A tryptophan on one of the helices of the target, a DUF1844 domain-containing protein, was the landmark of this site, with all three heavy-chain CDRs of the starting antibody Fv gathered around it. Nothing was measured in a lab: the structures and all effects on binding were computed predictions.

Target sequence: MKDEKKPSETPETEKGEKPQGEKVREPVKVRELLLLTLANLEGKAWAYLGAITHVETGEMKKDLKEAKLAIDAYAALYELIKNEIGDEEKKHLELVLSNLRLNFVKEKE

Starting Fv: VH: QVQLVQSGAEVKKPGSSVKVSCKASGYKDKFFRFSWVRQAPGQGLEWIGGIDTFNGTTNYNAKFQGRVTITVDKSTTTAYMELSSLRSEDTAVYFCARYPPGFLGLREIVWGQGTTVTVSS VL: DIQMTQSPSSLSASVGDRVTITCKASQSVLFGLAWYQQKPGKAPKFLIYANPSLQSGVPDRFSGSGSGTDFTLTISSLQPEDFATYFCQQSLLNPWTFGQGTKLEIK

Numbering runs sequentially along each chain, without an antibody numbering scheme. The heavy chain covered that tryptophan, target Trp46, and the following loop from Ala51 to Glu59, while the light chain lay across the target helices carrying Leu36 and His92. Each mutant was made from, and compared with, the best design so far, called the template.

## Mutant 1: heavy-chain Phe54Trp

Heavy-chain Phe54, in CDR-H2, rested against target Trp46 and Asn99. With tryptophan there, predicted binding was much stronger, and this mutant became the template.

The new ring only grazed target Asn103, but the pose moved. Heavy-chain Asp29 gained a hydrogen bond to target Thr53 and light-chain Leu54 reached target Leu36, while a salt bridge to target Glu107 and a hydrogen bond to Asn99 disappeared. The benefit may have come from reseating the Fv, since the ring's own contacts did not explain it.

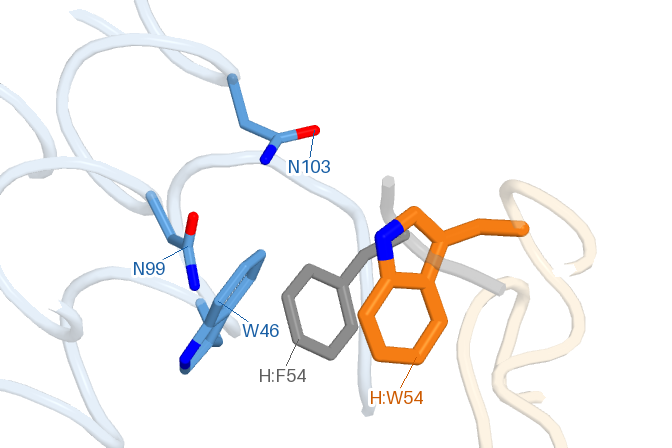
Heavy-chain Phe54Trp, with the old side chain in gray, the new one in orange, and target Trp46, Asn99 and Asn103 in blue. Throughout, dashed lines are the polar contacts of just the one model drawn; some don't hold up in repeat predictions, and the text doesn't count them.

## Mutant 2: heavy-chain Phe31Arg

In CDR-H1, heavy-chain Phe31 lay against target Trp46 and Ala51 and shared a backbone hydrogen bond with Ala51. The arginine mutant scored far below the template.

No reliable pose emerged, so there were no new contacts to interpret. A flexible, charged side chain was presumably a poor substitute for a ring on this nonpolar patch.

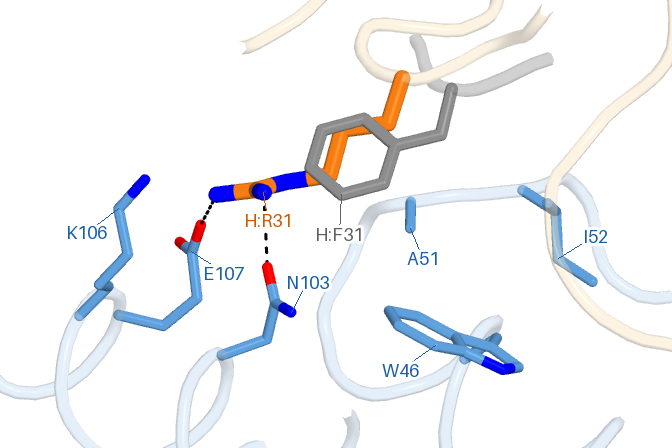
Heavy-chain Phe31Arg beside target Trp46, Ala51, Ile52 and Asn103.

## Mutant 3: heavy-chain Gly102Lys

Heavy-chain Gly102, in CDR-H3, only brushed target Glu42 and Trp46. Swapping in lysine left predicted binding about the same, and the template stayed.

The lysine leaned on target Glu42 without forming a salt bridge, and heavy-chain Pro101 traded its packing against target Trp46 for a backbone hydrogen bond. The gains and the loss may have cancelled.

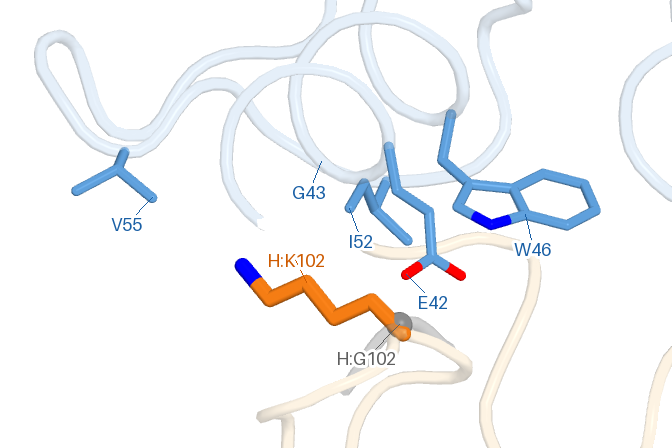
Heavy-chain Gly102Lys near target Glu42, Gly43 and Trp46.

## Mutant 4: light-chain Phe31Leu and Ser53Thr

Light-chain Phe31 in CDR-L1 touched target Leu35 and Ala39, while light-chain Ser53 in CDR-L2 skimmed target Val28 and Leu36. The pair scored level with the template and was not kept.

In a shifted pose, the leucine met target Leu36 and the threonine had no lasting contact. Heavy-chain Leu104 picked up target Leu36 and Asn40 as light-chain Leu54 let go of Leu36, which looked like an even exchange of packing.

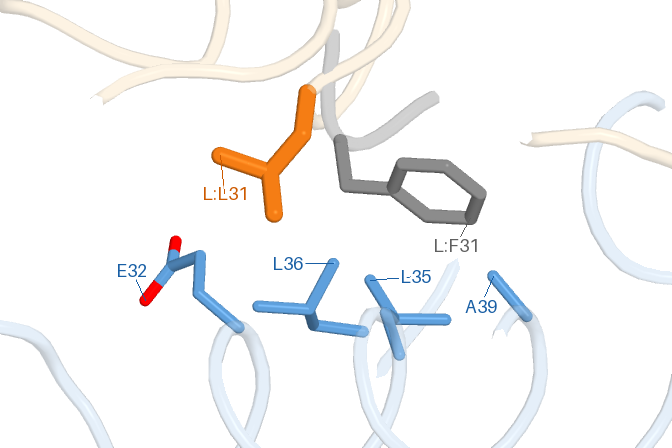
Light-chain Phe31Leu with target Glu32, Leu35, Leu36 and Ala39.

## Mutant 5: heavy-chain Lys28His

Heavy-chain Lys28, in CDR-H1, ran along target Thr53 and formed a salt bridge with Glu59. Predicted binding was weaker with histidine.

The ring made only glancing contact with target Thr53 and Met60, and heavy-chain Asp29 lost a hydrogen bond to Thr53 as the pose moved. Shorter and mostly uncharged, histidine probably could not replace the ion pair.

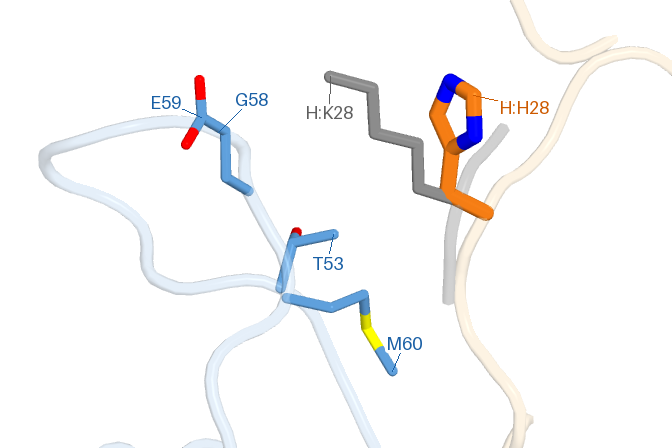
Heavy-chain Lys28His with target Thr53, Gly58, Glu59 and Met60.

## Mutant 6: heavy-chain Phe31Leu

This swap put an aliphatic side chain where heavy-chain Phe31 met target Trp46 and Ala51. The result fell far below the template.

Leucine kept both contacts and the backbone hydrogen bond. However, the pose changed, breaking hydrogen bonds from heavy-chain Asp29 to target Thr53 and from light-chain Ser28 to target Glu89. Hydrophobicity alone was apparently not enough, and the broad, flat ring may have helped position the whole Fv.

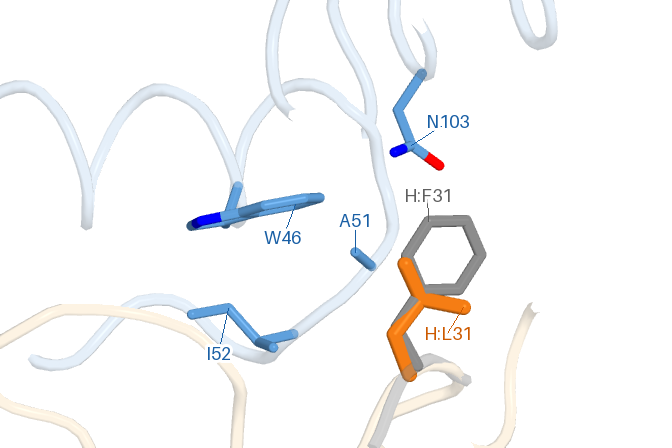
Heavy-chain Phe31Leu beside target Trp46, Ala51, Ile52 and Asn103.

## Mutant 7: heavy-chain Lys28Asn

Asparagine replaced heavy-chain Lys28, the partner of target Thr53 and Glu59. This mutant scored below the template.

The pose shifted, leaving the asparagine only faintly in touch with target Thr53, Gly58 and Met60. As with histidine, the salt bridge was gone, which suggested that the position needed lysine's reach and charge.

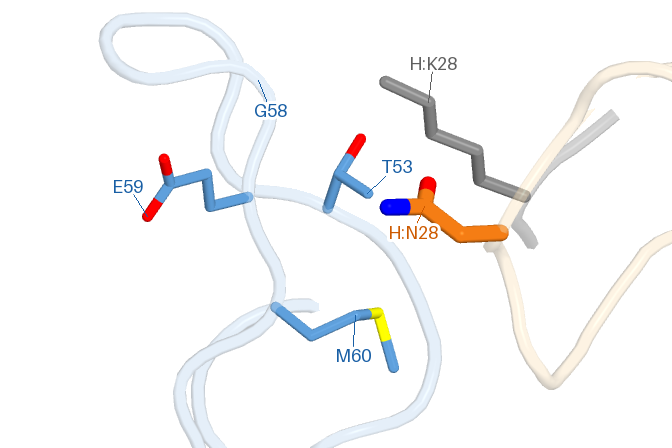
Heavy-chain Lys28Asn near target Thr53, Gly58, Glu59 and Met60.

## Mutant 8: heavy-chain Phe103Met

In the template, heavy-chain Phe103 of CDR-H3 held target Glu42 through a backbone hydrogen bond, but its ring had no firm packing partner. Methionine gave stronger predicted binding and was carried forward alongside heavy-chain Trp54.

The hydrogen bond survived a change in pose, and the new side chain nestled among target Ala39, Glu42, His92 and Leu93. Being flexible and unbranched, methionine likely fitted between the helices more easily than a rigid ring.

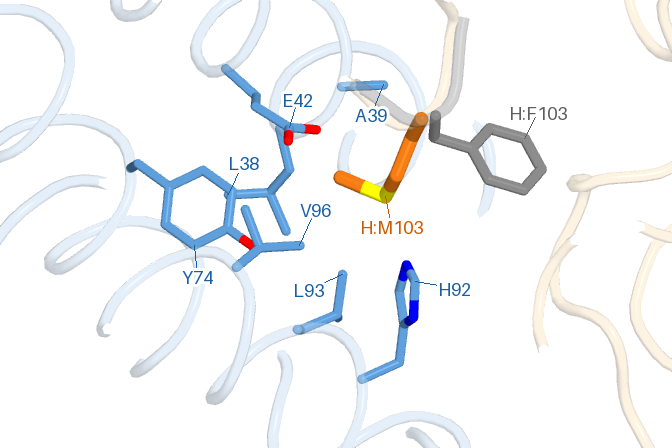
Heavy-chain Phe103Met among target Leu38, Ala39, Glu42, Tyr74, His92 and Leu93.

## Mutant 9: heavy-chain Gly102Leu and Leu104Thr

These swaps flanked the new methionine, where heavy-chain Gly102 lightly touched target Glu42 and Trp46 and heavy-chain Leu104 sat on target Ala39. Together they made predicted binding much weaker.

The contacts did not explain it. The new leucine pressed on target Glu42 and Trp46, the threonine retained Ala39, and the shifted loop added contacts through heavy-chain Leu106 and Arg107. Crowding or burial of a polar hydroxyl could have been responsible, but neither swap was tested alone.

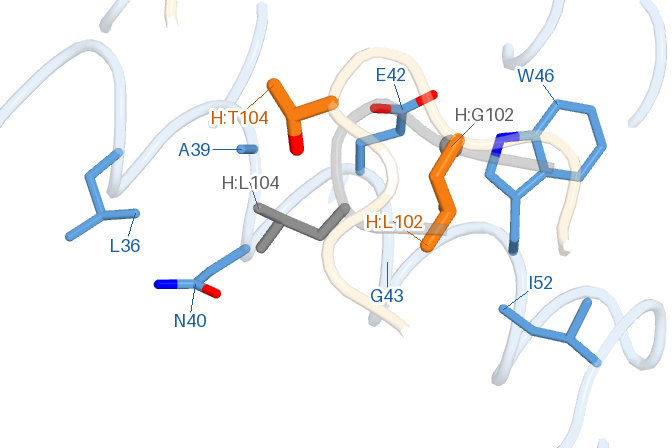
Heavy-chain Gly102Leu and Leu104Thr with target Leu36, Ala39, Glu42 and Trp46.

## Mutant 10: heavy-chain Phe31Tyr

By now heavy-chain Phe31 touched target Asn103 as well as Trp46 and Ala51. Adding a hydroxyl made no real difference to predicted binding, so the template was unchanged.

Tyrosine preserved the Trp46 and Ala51 contacts, including the backbone hydrogen bond, and in a shifted pose exchanged packing against Asn103 for a hydrogen bond. Keeping the aromatic ring was probably why it was tolerated where arginine and leucine were not.

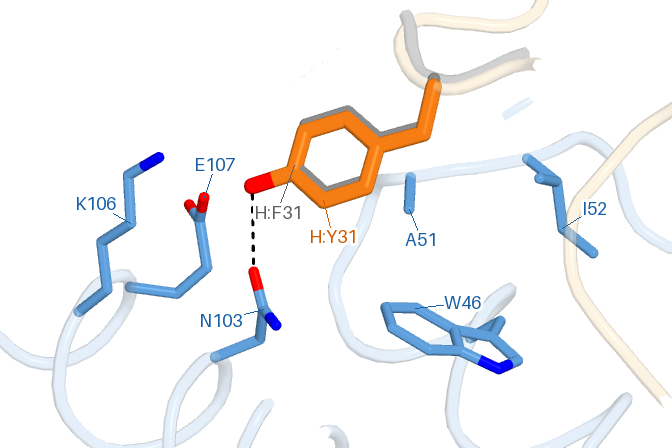
Heavy-chain Phe31Tyr beside target Trp46, Ala51 and Asn103.

## Mutant 11: light-chain Phe31Tyr

The same chemical change was made at light-chain Phe31, which rested on target Leu35. It scored below the template.

Tyrosine still touched Leu35, but the pose moved. Heavy-chain Met103 lost target Leu93, although light-chain Leu92 gained a backbone hydrogen bond to target His92. The hydroxyl found no partner on the target and may have been unwelcome on this leucine-rich surface.

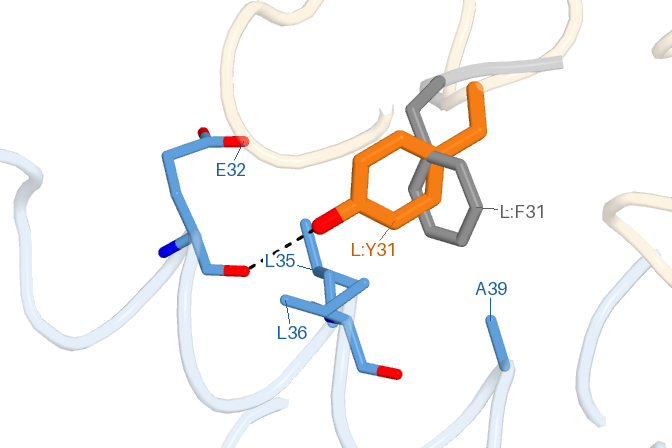
Light-chain Phe31Tyr near target Glu32, Leu35, Leu36 and Ala39.

## Mutant 12: heavy-chain Lys30Gly

Heavy-chain Lys30, in CDR-H1, contacted target Ala51 and Met60 and was hydrogen-bonded to Ala51, backbone to backbone. Removing its side chain weakened predicted binding.

Glycine scarcely reached either residue and lost the backbone bond. Next door, heavy-chain Asp29 lost its packing against target Ile52 and its hydrogen bonds to Thr53. Glycine's extra freedom likely loosened the loop, since even a backbone contact can depend on the side chain attached.

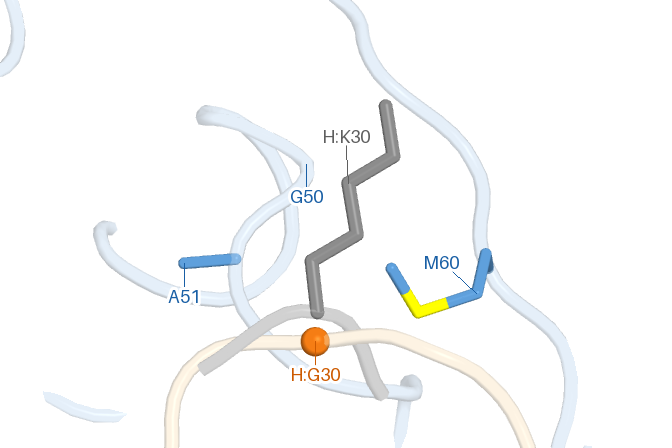
Heavy-chain Lys30Gly with target Gly50, Ala51 and Met60.

## Mutant 13: heavy-chain Gly102His

Histidine went in at heavy-chain Gly102, which still sat just within reach of target Glu42 and Trp46. The mutant scored on a par with the template and was set aside.

The ring settled against target Glu42 and Gly43, while heavy-chain Pro101 came away from target Trp46 in the altered pose. As with lysine, new packing seemed to come at the expense of old.

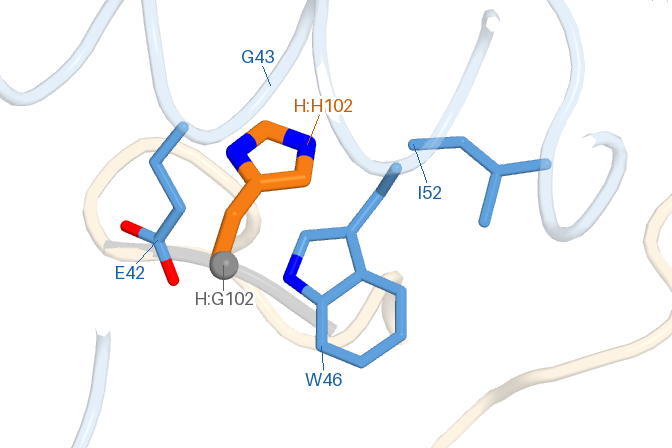
Heavy-chain Gly102His near target Glu42, Gly43, Trp46 and Ile52.

## Mutant 14: heavy-chain Phe31Tyr and light-chain Pro95Arg

Heavy-chain Phe31 lay against target Trp46, Ala51 and Asn103, whereas light-chain Pro95, in CDR-L3, had no consistent target contact. With both swapped, predicted binding was stronger, and the double mutant became the template.

The tyrosine kept the old contacts and added a hydrogen bond to target Asn103, while the arginine found no steady partner on the target. As the pose adjusted, heavy-chain Lys28 bonded to the backbone of target Gly58, light-chain Leu30 moved from target Leu35 to His92, and light-chain Leu92 reached target Glu88. Tyrosine alone had been neutral on the same template, so the arginine probably helped indirectly, either by itself or in concert with it.

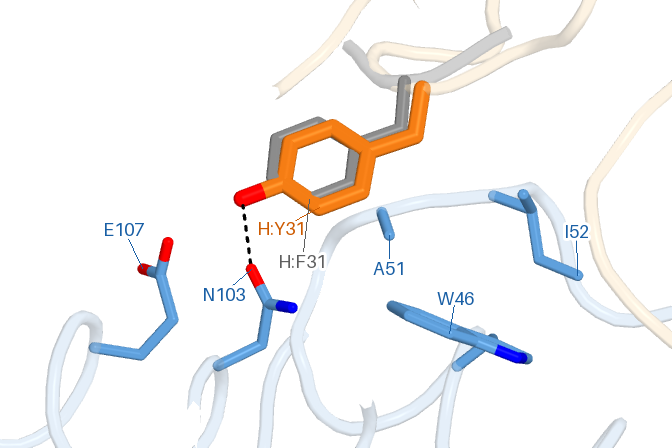
Heavy-chain Phe31Tyr with target Trp46, Ala51, Ile52, Asn103 and Glu107.

## Mutant 15: heavy-chain Arg33Leu

Heavy-chain Arg33, in CDR-H1, made no persistent contact with the target. Its leucine replacement came in below the template.

Leucine made none either, yet the pose changed. Heavy-chain Trp54 gained contacts with target Ala51 and Asn103, but heavy-chain Tyr31 lost its hydrogen bond to Asn103, and heavy-chain Lys30 and Met103 lost packing against target Ala51 and Glu42, respectively. The arginine may have supported the binding loops from behind.

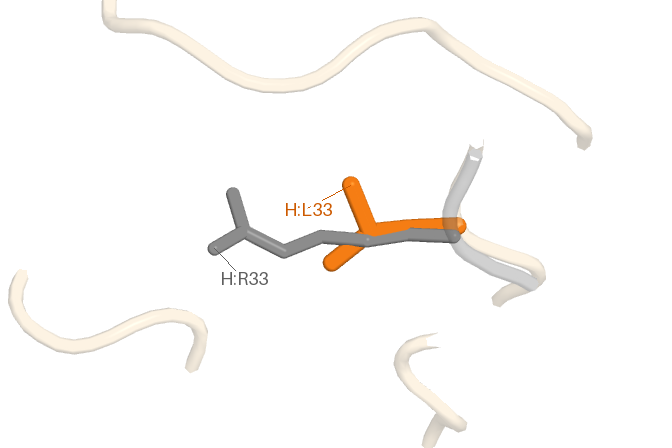
Heavy-chain Arg33Leu, with no target residue near enough to be drawn.

## Mutant 16: light-chain Leu54Trp and Leu93Ile

Light-chain Leu54 in CDR-L2 touched target Leu36. Light-chain Leu93 in CDR-L3 lay against target Lys91 and His92, with a backbone hydrogen bond to the latter. Predicted binding was essentially unchanged by the pair, and neither swap was kept.

Isoleucine reproduced the old contacts, and tryptophan spread over target Leu35, Leu36 and Ala39. Among other rearrangements, light-chain Phe31 gave up Leu36 and Ala39, so the larger ring may merely have taken over surface that was already covered.

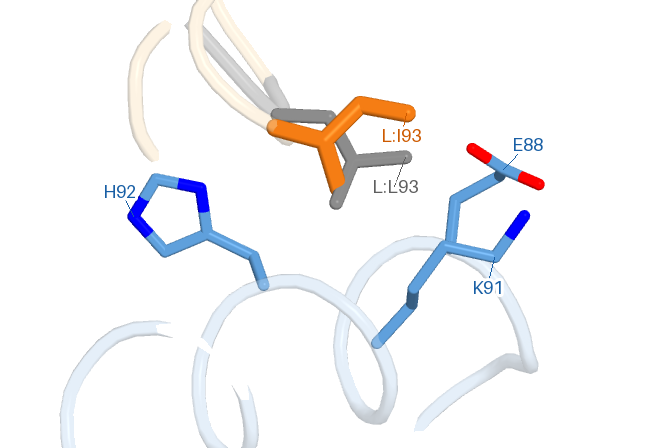
Light-chain Leu93Ile beside target Glu88, Lys91 and His92.

## The final design and what the predictions favored

The best design was mutant 14, which carried heavy-chain Phe31Tyr, Phe54Trp and Phe103Met plus light-chain Pro95Arg. It scored far above the starting Fv, and its interface was modelled with confidence.

Final Fv: VH: QVQLVQSGAEVKKPGSSVKVSCKASGYKDKYFRFSWVRQAPGQGLEWIGGIDTWNGTTNYNAKFQGRVTITVDKSTTTAYMELSSLRSEDTAVYFCARYPPGMLGLREIVWGQGTTVTVSS VL: DIQMTQSPSSLSASVGDRVTITCKASQSVLFGLAWYQQKPGKAPKFLIYANPSLQSGVPDRFSGSGSGTDFTLTISSLQPEDFATYFCQQSLLNRWTFGQGTKLEIK

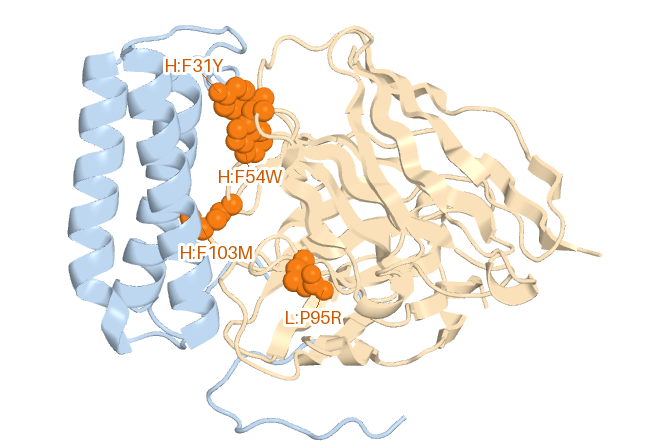
The whole final complex, with the target in pale blue, the Fv in pale orange, and side chains that differ from the start as orange spheres.

Around target Trp46, the predictions favored aromatic rings: phenylalanine or tyrosine at heavy-chain 31 and tryptophan at heavy-chain 54, with heavy-chain Pro101 alongside. On the adjoining target loop, they favored heavy-chain Lys28 for its salt bridge to Glu59, and an undisturbed heavy-chain Asp29 and Lys30 for hydrogen bonds to Thr53 and Ala51.

Between target Ala39 and Leu93, flexible methionine was preferred to phenylalanine at heavy-chain 103. Nonpolar side chains covered the neighboring helices, with light-chain Phe31 and Leu54 around target Leu36, and light-chain Leu30, Leu92 and Leu93 around target His92. Away from direct contact, the predictions favored keeping heavy-chain Arg33 and adding light-chain Arg95, although the latter was tested only with heavy-chain Tyr31.

On the heavy chain, the predictions argued against losing the ring at 31, the charge at 28 or the side chain at 30, and against combining Gly102Leu with Leu104Thr. They also disfavored a hydroxyl on light-chain Phe31. Extra bulk at heavy-chain 102 never improved predicted binding, even when it added contacts.